Engineer: A glutamate on one of the target's helices meets a run of backbone in our nanobody's CDR2. The target is the Immunity protein 40 domain-containing protein from Moraxellaceae, or possibly one domain of it.

Target sequence: MPIELIQDFFVLCNDEKILILGGDIYEKLQDGQFVATYDNWYYEGYNFSESIEMANIYLNKLNEENLYVSFILNN

Starting nanobody: EVQLVESGGRLVRTGGSLRLSCAASGDISNINSMGWFRQAPGKEREVVAEIGLSYGVTWHADFVKGRFTISRDNAKNTVYLQMNSLKPEDTAVYYCAAQSIFTRAGRYDHWGQGTQVTVSS

Here is the predicted structure of the unmutated complex.
């Protein structure tokens, strides 16, 4: 998921009560390949709204446009 | 909209402490998070700390961990940055910023005027 679409995804997660367990950050290269950045976070709680806030706080510090996020979810 | 007013920046000696405040006003019901940024002369602006306004989830940059603490006062819509063990390298203009629910992820769309922090040796 491109980083600029994450707010729309958070609205969806809030509406569907989706628990975000964490995520991994990838960089899209000029040739279209994705490479792992090894940046990630995890959430160990059970509150779906708090899990969204944690993801948002983590991702807000990432301001590059070529970054992509792979979320780990639990409904 | 949203207005952010910083205060508390001043001259302090190395090893000193200082608390910055950021008062948010206007249509603040649509703010997800707030943060503190800084910019020293000749350097790029960098994130110092962030806080979520619903659950108080915090994040601090590695270069300030153990020295700076972001916090909030729910009753006054105010975010603080407690700065301890100050070093000359902390000299910068400190900016308060807010992320609205309408902003694309990873972007702060409301900014204060900045407050100067100067740490003398």
């Amino acid at each position: 998921m491109p980083i600029e679409l994450i707010q729309d995804f958070f609205v969806l997660c809030n509406d569907e009560k989706i628990l975000i367990l964490g995520g991994d950050i990838y960089e899209k290269l000029q040739d279209g390949q994705f490479v792992a950045t090894y940046d990630n976070w995890y959430y160990e709680g059970y509150n779906f709204s708090e899990s969204i806030e944690m993801a948002n706080i983590y991702l807000n510090k990432l301001n590059e446009e070529n970054l992509y996020v792979s979320f780990i979810l639990n409904n | 909209e949203v207005q952010l007013v910083e205060s508390g920046g001043r001259l302090v000696r190395t090893g000193g402490s200082l608390r910055l405040s950021c008062a948010a006003s206007g249509d603040i019901s649509n703010i997800n998070s707030m943060g503190w940024f800084r910019q020293a002369p000749g350097k790029e602006r960098e994130v110092v700390a962030e806080i979520g306004l619903s659950y108080g989830v915090t994040w601090h940059a590695d270069f300030v961990k153990g020295r700076f603490t972001i916090s909030r006062d729910n009753a006054k819509n105010t975010v603080y940055l407690q700065m301890n063990s100050l070093k000359p390298e902390d000299t910068a203009v400190y900016y308060c910023a807010a992320q609205s629910i309408f902003t694309r992820a990873g972007r702060y769309d409301h900014w204060g005027q900045g407050t100067q922090v100067t740490v003398s040796s």

Analyst: That glutamate is target E53, numbering each chain sequentially rather than by an antibody scheme. All structures and binding effects here are computed, not measured.

Engineer: The first round is R104→L, in the binder's CDR3. Does it reduce binding to the target?

Analyst: No, predicted binding holds. The arginine only grazes target E4 and Q7, and leucine rests against E4. The charge seems to matter little here, and the working design keeps R104.

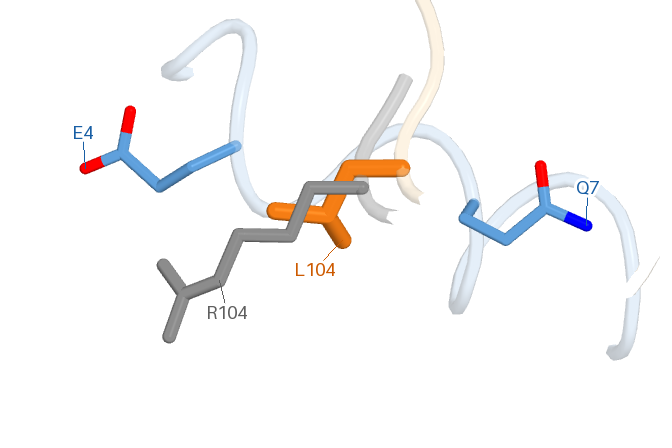
Binder R104→L beside target E4 and Q7, with the old side chain gray, the new one orange and target residues blue. Dashes in these pictures mark polar contacts in a single prediction; the discussion ignores those that don't recur across predictions.

Engineer: Assess whether V57→N, in CDR2, damages binding.

Analyst: It does; predicted binding suffers. Valine nestles against target E53, M54 and I57 while its backbone hydrogen-bonds to E53. The variant cannot be placed reliably, but a polar amide probably suits that largely nonpolar patch poorly. V57 stays.

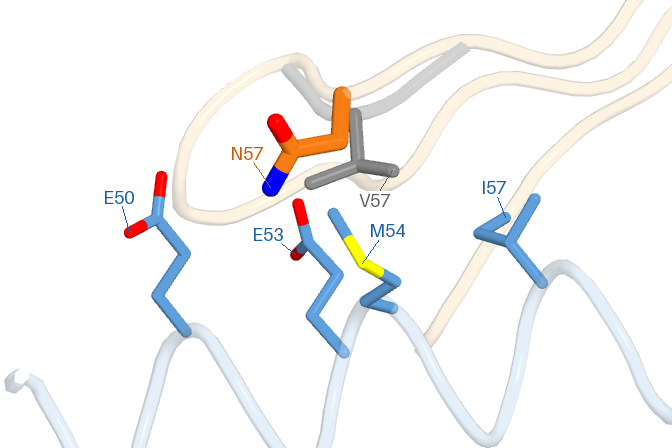
Binder V57→N laid onto the earlier pose, with target E50, E53, M54 and I57.

Engineer: In the model, does S54→H in CDR2 tighten or loosen the complex?

Analyst: Neither; modelled binding is about the same. Both residues hydrogen-bond to target E53 through the backbone, which may explain why the side chain makes little difference. S54 remains.

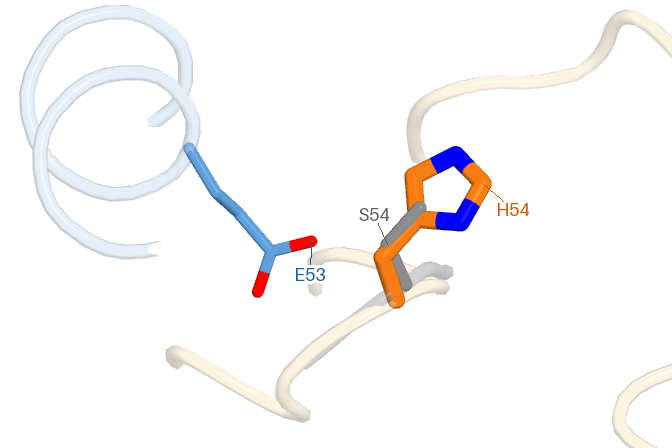
Binder S54→H next to target E53.

Engineer: Does S33→K, in CDR1, reduce binding?

Analyst: Yes, it reduces predicted binding. Serine hydrogen-bonds to target N60, whereas the lysine variant's position is uncertain. A long, charged side chain may be hard to accommodate where the small hydroxyl sits, so it is dropped.

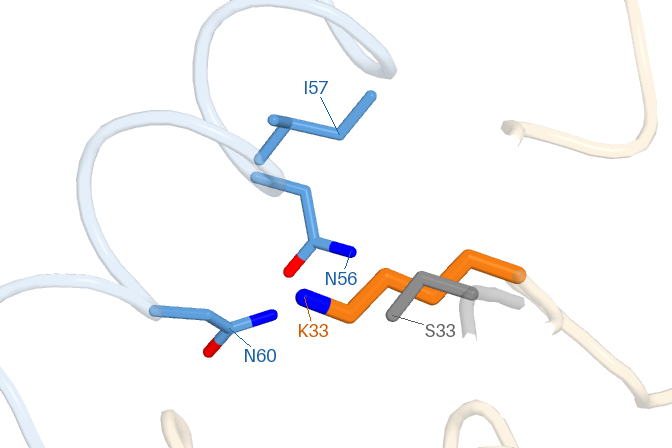
Binder S33→K near target N56, I57 and N60.

Engineer: Assess whether S54→N damages binding.

Analyst: It doesn't; computed binding is stable. Asparagine preserves the backbone bond to target E53, as histidine does, again suggesting that the main chain does the work. The working design keeps serine.

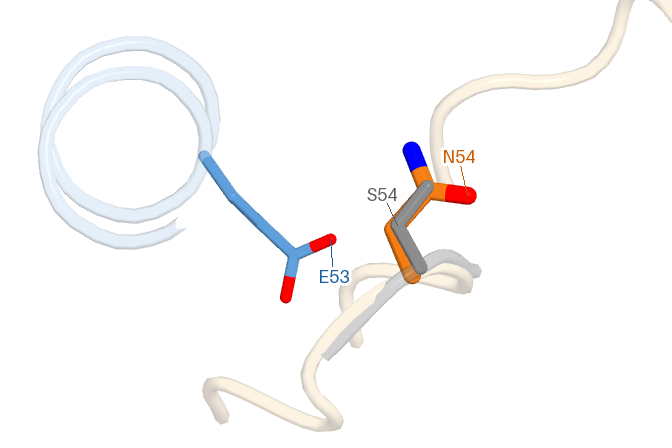
Binder S54→N next to target E53.

Engineer: Does A105→L, in CDR3, tighten or loosen the modelled complex?

Analyst: Neither; predicted binding barely moves. Alanine touches target I6, and leucine also reaches N56, L59 and N60. The contacts don't explain why that wider reach brings no gain. A105 stays.

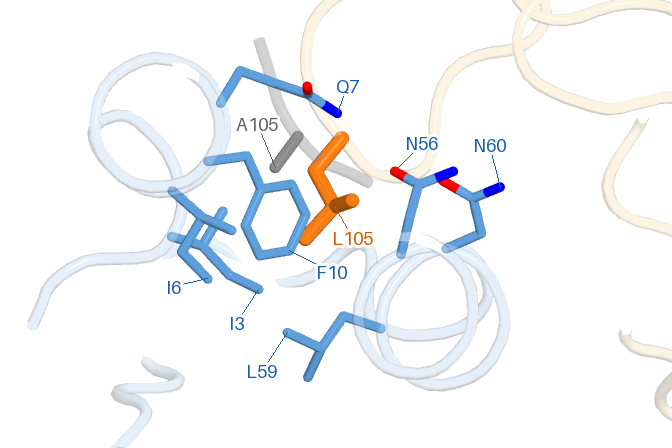
Binder A105→L among target I3, I6, Q7, F10, N56, L59 and N60.

Engineer: Does R104→K reduce binding?

Analyst: No, binding is expected to hold. Lysine retains the positive charge and just brushes target Q7, where arginine brushes E4 and Q7. This looks like a peripheral position, and R104 remains.

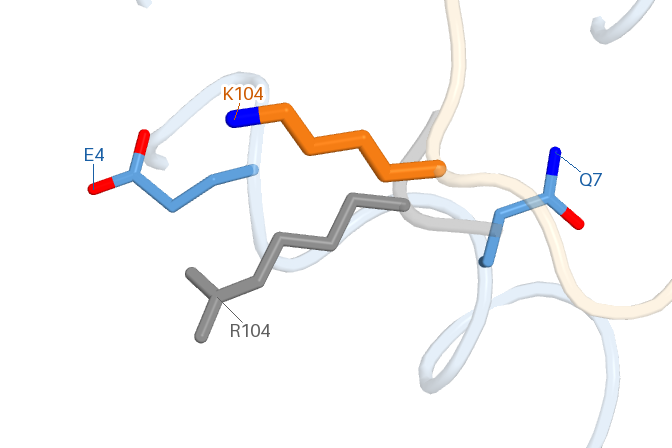
Binder R104→K beside target E4 and Q7.

Engineer: Assess whether Y55→D, in CDR2, damages binding.

Analyst: It does; modelled binding suffers. Tyrosine lies across target N47, S49, E50 and E53, with a backbone hydrogen bond to E53. No dependable pose emerges for aspartate, but it plausibly loses the ring's broad packing and puts negative charge near the target's glutamates. Y55 stays.

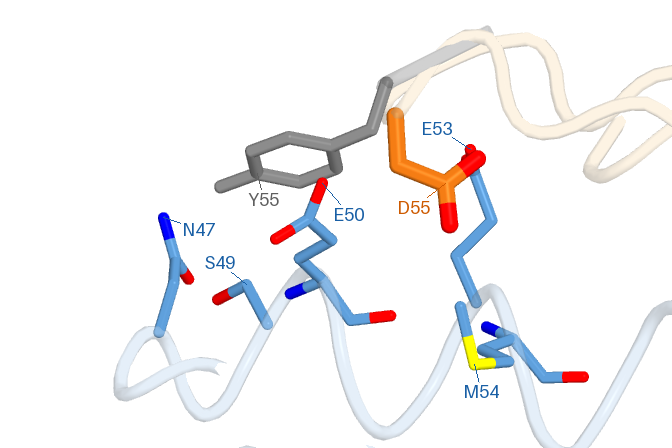
Binder Y55→D laid onto the earlier pose, with target N47, S49, E50, E53 and M54.

Engineer: In the model, does G56→Y in CDR2 tighten or loosen the complex?

Analyst: Neither; predicted binding is roughly unchanged. Glycine's backbone hydrogen-bonds to target E53. The variant's placement is too uncertain to say whether that bond survives or where the ring goes, so contacts can't explain the result. G56 is retained.

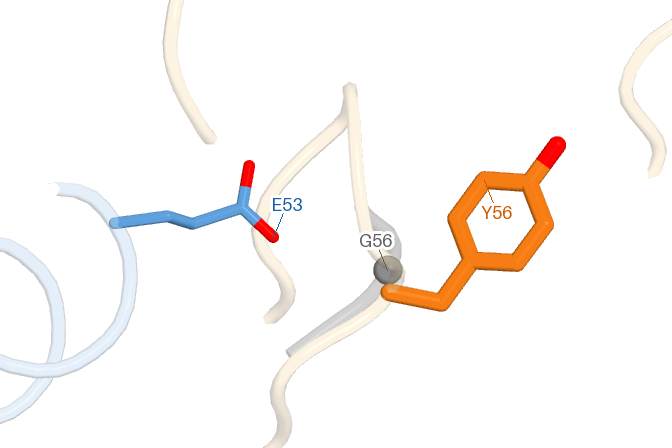
Binder G56→Y next to target E53.

Engineer: Does N32→H + Y55→K, spanning CDR1 and CDR2, reduce binding?

Analyst: Yes, it reduces computed binding. Binder N32 only skims target Q7 and N56, while Y55 covers the patch around target E50. The variant has no trustworthy pose. Losing the ring is a likely cause, given the aspartate result, though this round can't separate the substitutions. Neither is kept.

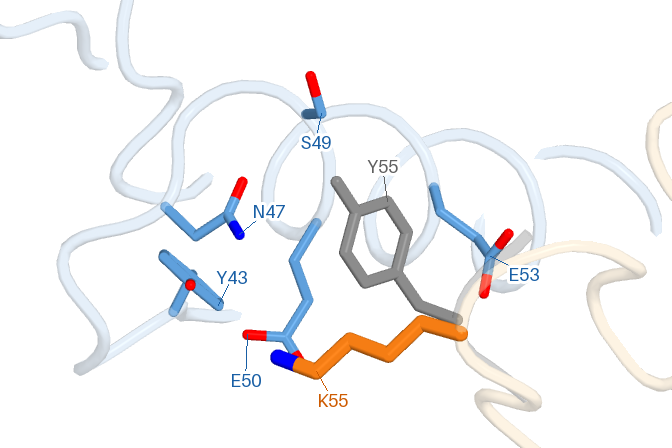
Binder Y55→K laid onto the earlier pose, with target Y43, N47, S49, E50 and E53.

Engineer: Assess whether G106→L, in CDR3, damages binding.

Analyst: It doesn't; predicted binding improves. Glycine offers a backbone hydrogen bond to target N60, and leucine instead packs against target I6 and L59. Burying those nonpolar side chains apparently outweighs the polar contact. L106 joins the working design.

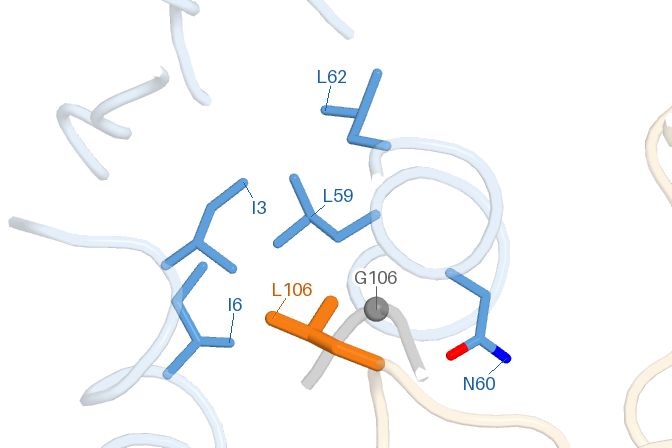
Binder G106→L among target I3, I6, L59, N60 and L62.

Engineer: Does L53→R + Y55→R, both in CDR2, tighten or loosen that modelled complex?

Analyst: It loosens the modelled complex greatly. Binder L53 lightly touches target E53, and Y55 supplies its packing and backbone bond; the variant can't be positioned with confidence. Arginines might seem suited to an acidic patch, but fit probably matters more than opposite charge. Neither substitution can be blamed alone, and both are dropped.

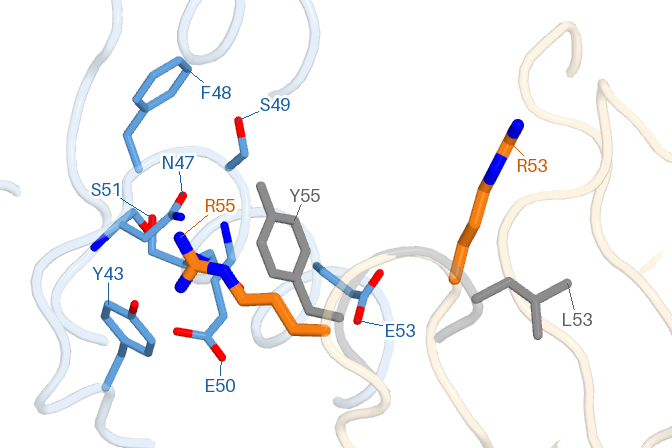
Binder L53→R + Y55→R laid onto the earlier pose, with target residues including N47, S49, E50 and E53.

Engineer: Does R104→V reduce binding?

Analyst: No, predicted binding holds. Arginine now just grazes target Q7, and valine makes only glancing contact with E4 and Q7. Like leucine and lysine, it suggests that little depends on this side chain. R104 stays.

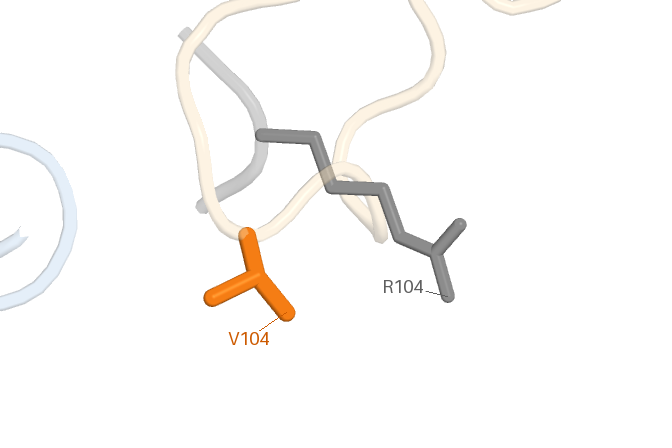
Binder R104→V, with the old binder laid onto the new pose and no target residue close enough to draw.

Engineer: Assess whether Y108→T, in CDR3, damages binding.

Analyst: It doesn't; computed binding is stable. Tyrosine leans on target N60, while threonine makes no lasting contact, and binder L106 also loses its packing against target I6 and L59. Why those losses cost so little is unclear from the contacts. Y108 remains.

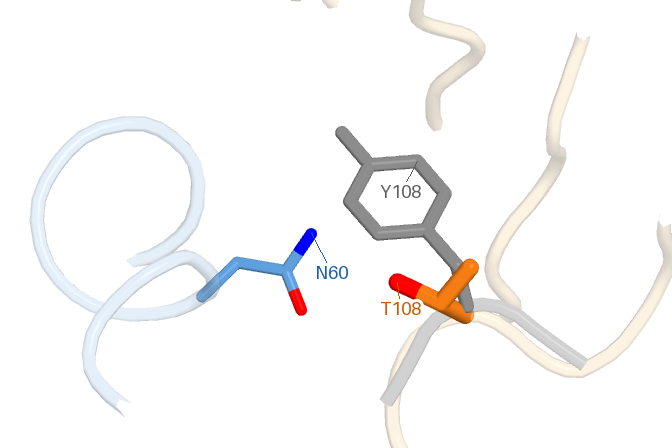
Binder Y108→T near target N60.

Engineer: In the model, does S33→L + F102→L, in CDR1 and CDR3, tighten or loosen the complex?

Analyst: It tightens the modelled complex greatly. In the working design, S33 only brushes target N56, I57 and N60, whereas leucine settles against N56 and I57. Binder position 102 has no persistent contact before or after.

Elsewhere, binder V57 gains packing against target E50, binder W59 against target I57, and the backbone of binder S100 bonds to target Q7. Binder E50 comes off target I57, binder Y55 stops packing against target E53, and binder Q99 loses its hydrogen bond to target N60. Nonpolar packing by L33 is a plausible contributor, but L102 could reshape CDR3, and neither is tested alone. Both are carried forward.

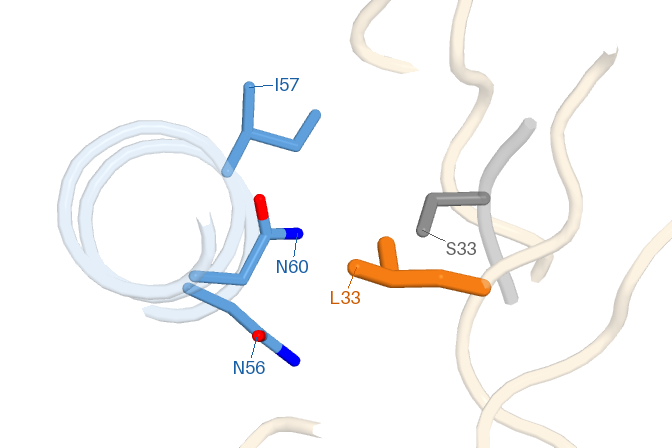
Binder S33→L near target N56, I57 and N60.

Engineer: Does T103→S, in CDR3, reduce binding?

Analyst: No, it increases predicted binding. Threonine hardly reaches target Q7, while serine hydrogen-bonds to it. Removing the methyl group may let the residue adopt a better bonding geometry. S103 is kept.

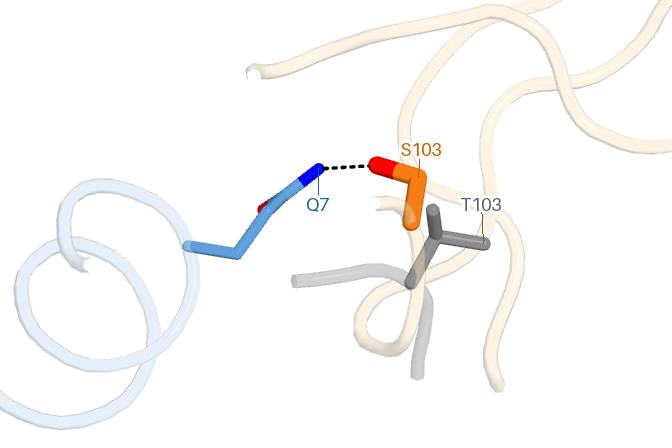
Binder T103→S beside target Q7.

Engineer: Which design comes out best overall?

Analyst: The one carrying S33→L + F102→L + T103→S + G106→L. It is predicted to bind far better than the start, with moderate confidence in the modelled interface.

Final nanobody: EVQLVESGGRLVRTGGSLRLSCAASGDISNINLMGWFRQAPGKEREVVAEIGLSYGVTWHADFVKGRFTISRDNAKNTVYLQMNSLKPEDTAVYYCAAQSILSRALRYDHWGQGTQVTVSS

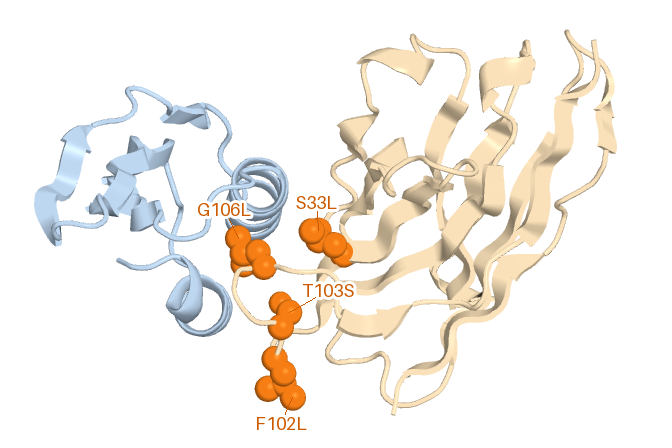
The whole final complex, with the target pale blue, the binder pale orange and side chains that differ from the start as orange spheres.

Engineer: What does this target want from a binder?

Analyst: The predictions favor a CDR2 whose backbone, from binder positions 53 to 57, hydrogen-bonds to target E53. Around that anchor they favor aromatic Y55 over target N47, S49 and E50, and compact, nonpolar V57 against target M54 and I57. In the final model, binder W59 also rests on target I57 and K61, while binder E50 bonds to target N60 and forms a salt bridge with K61.

They also favor leucine at binder 106, which ends up against target I6, Q7, F10, L59 and N60, and leucine at binder 33 against target N56 and I57, though the latter is supported only together with L102. A small polar serine suits binder 103, joining binder N32, Q99 and S100 in hydrogen bonds to target Q7.

The substitutions tried at binder 54, 56, 104, 105 and 108 make little predicted difference, so more contact alone is no promise of gain. What the predictions disfavor is lysine at binder 33, asparagine at 57, and trading the ring at 55 for a charge, with the evidence on positive charges coming only from paired substitutions.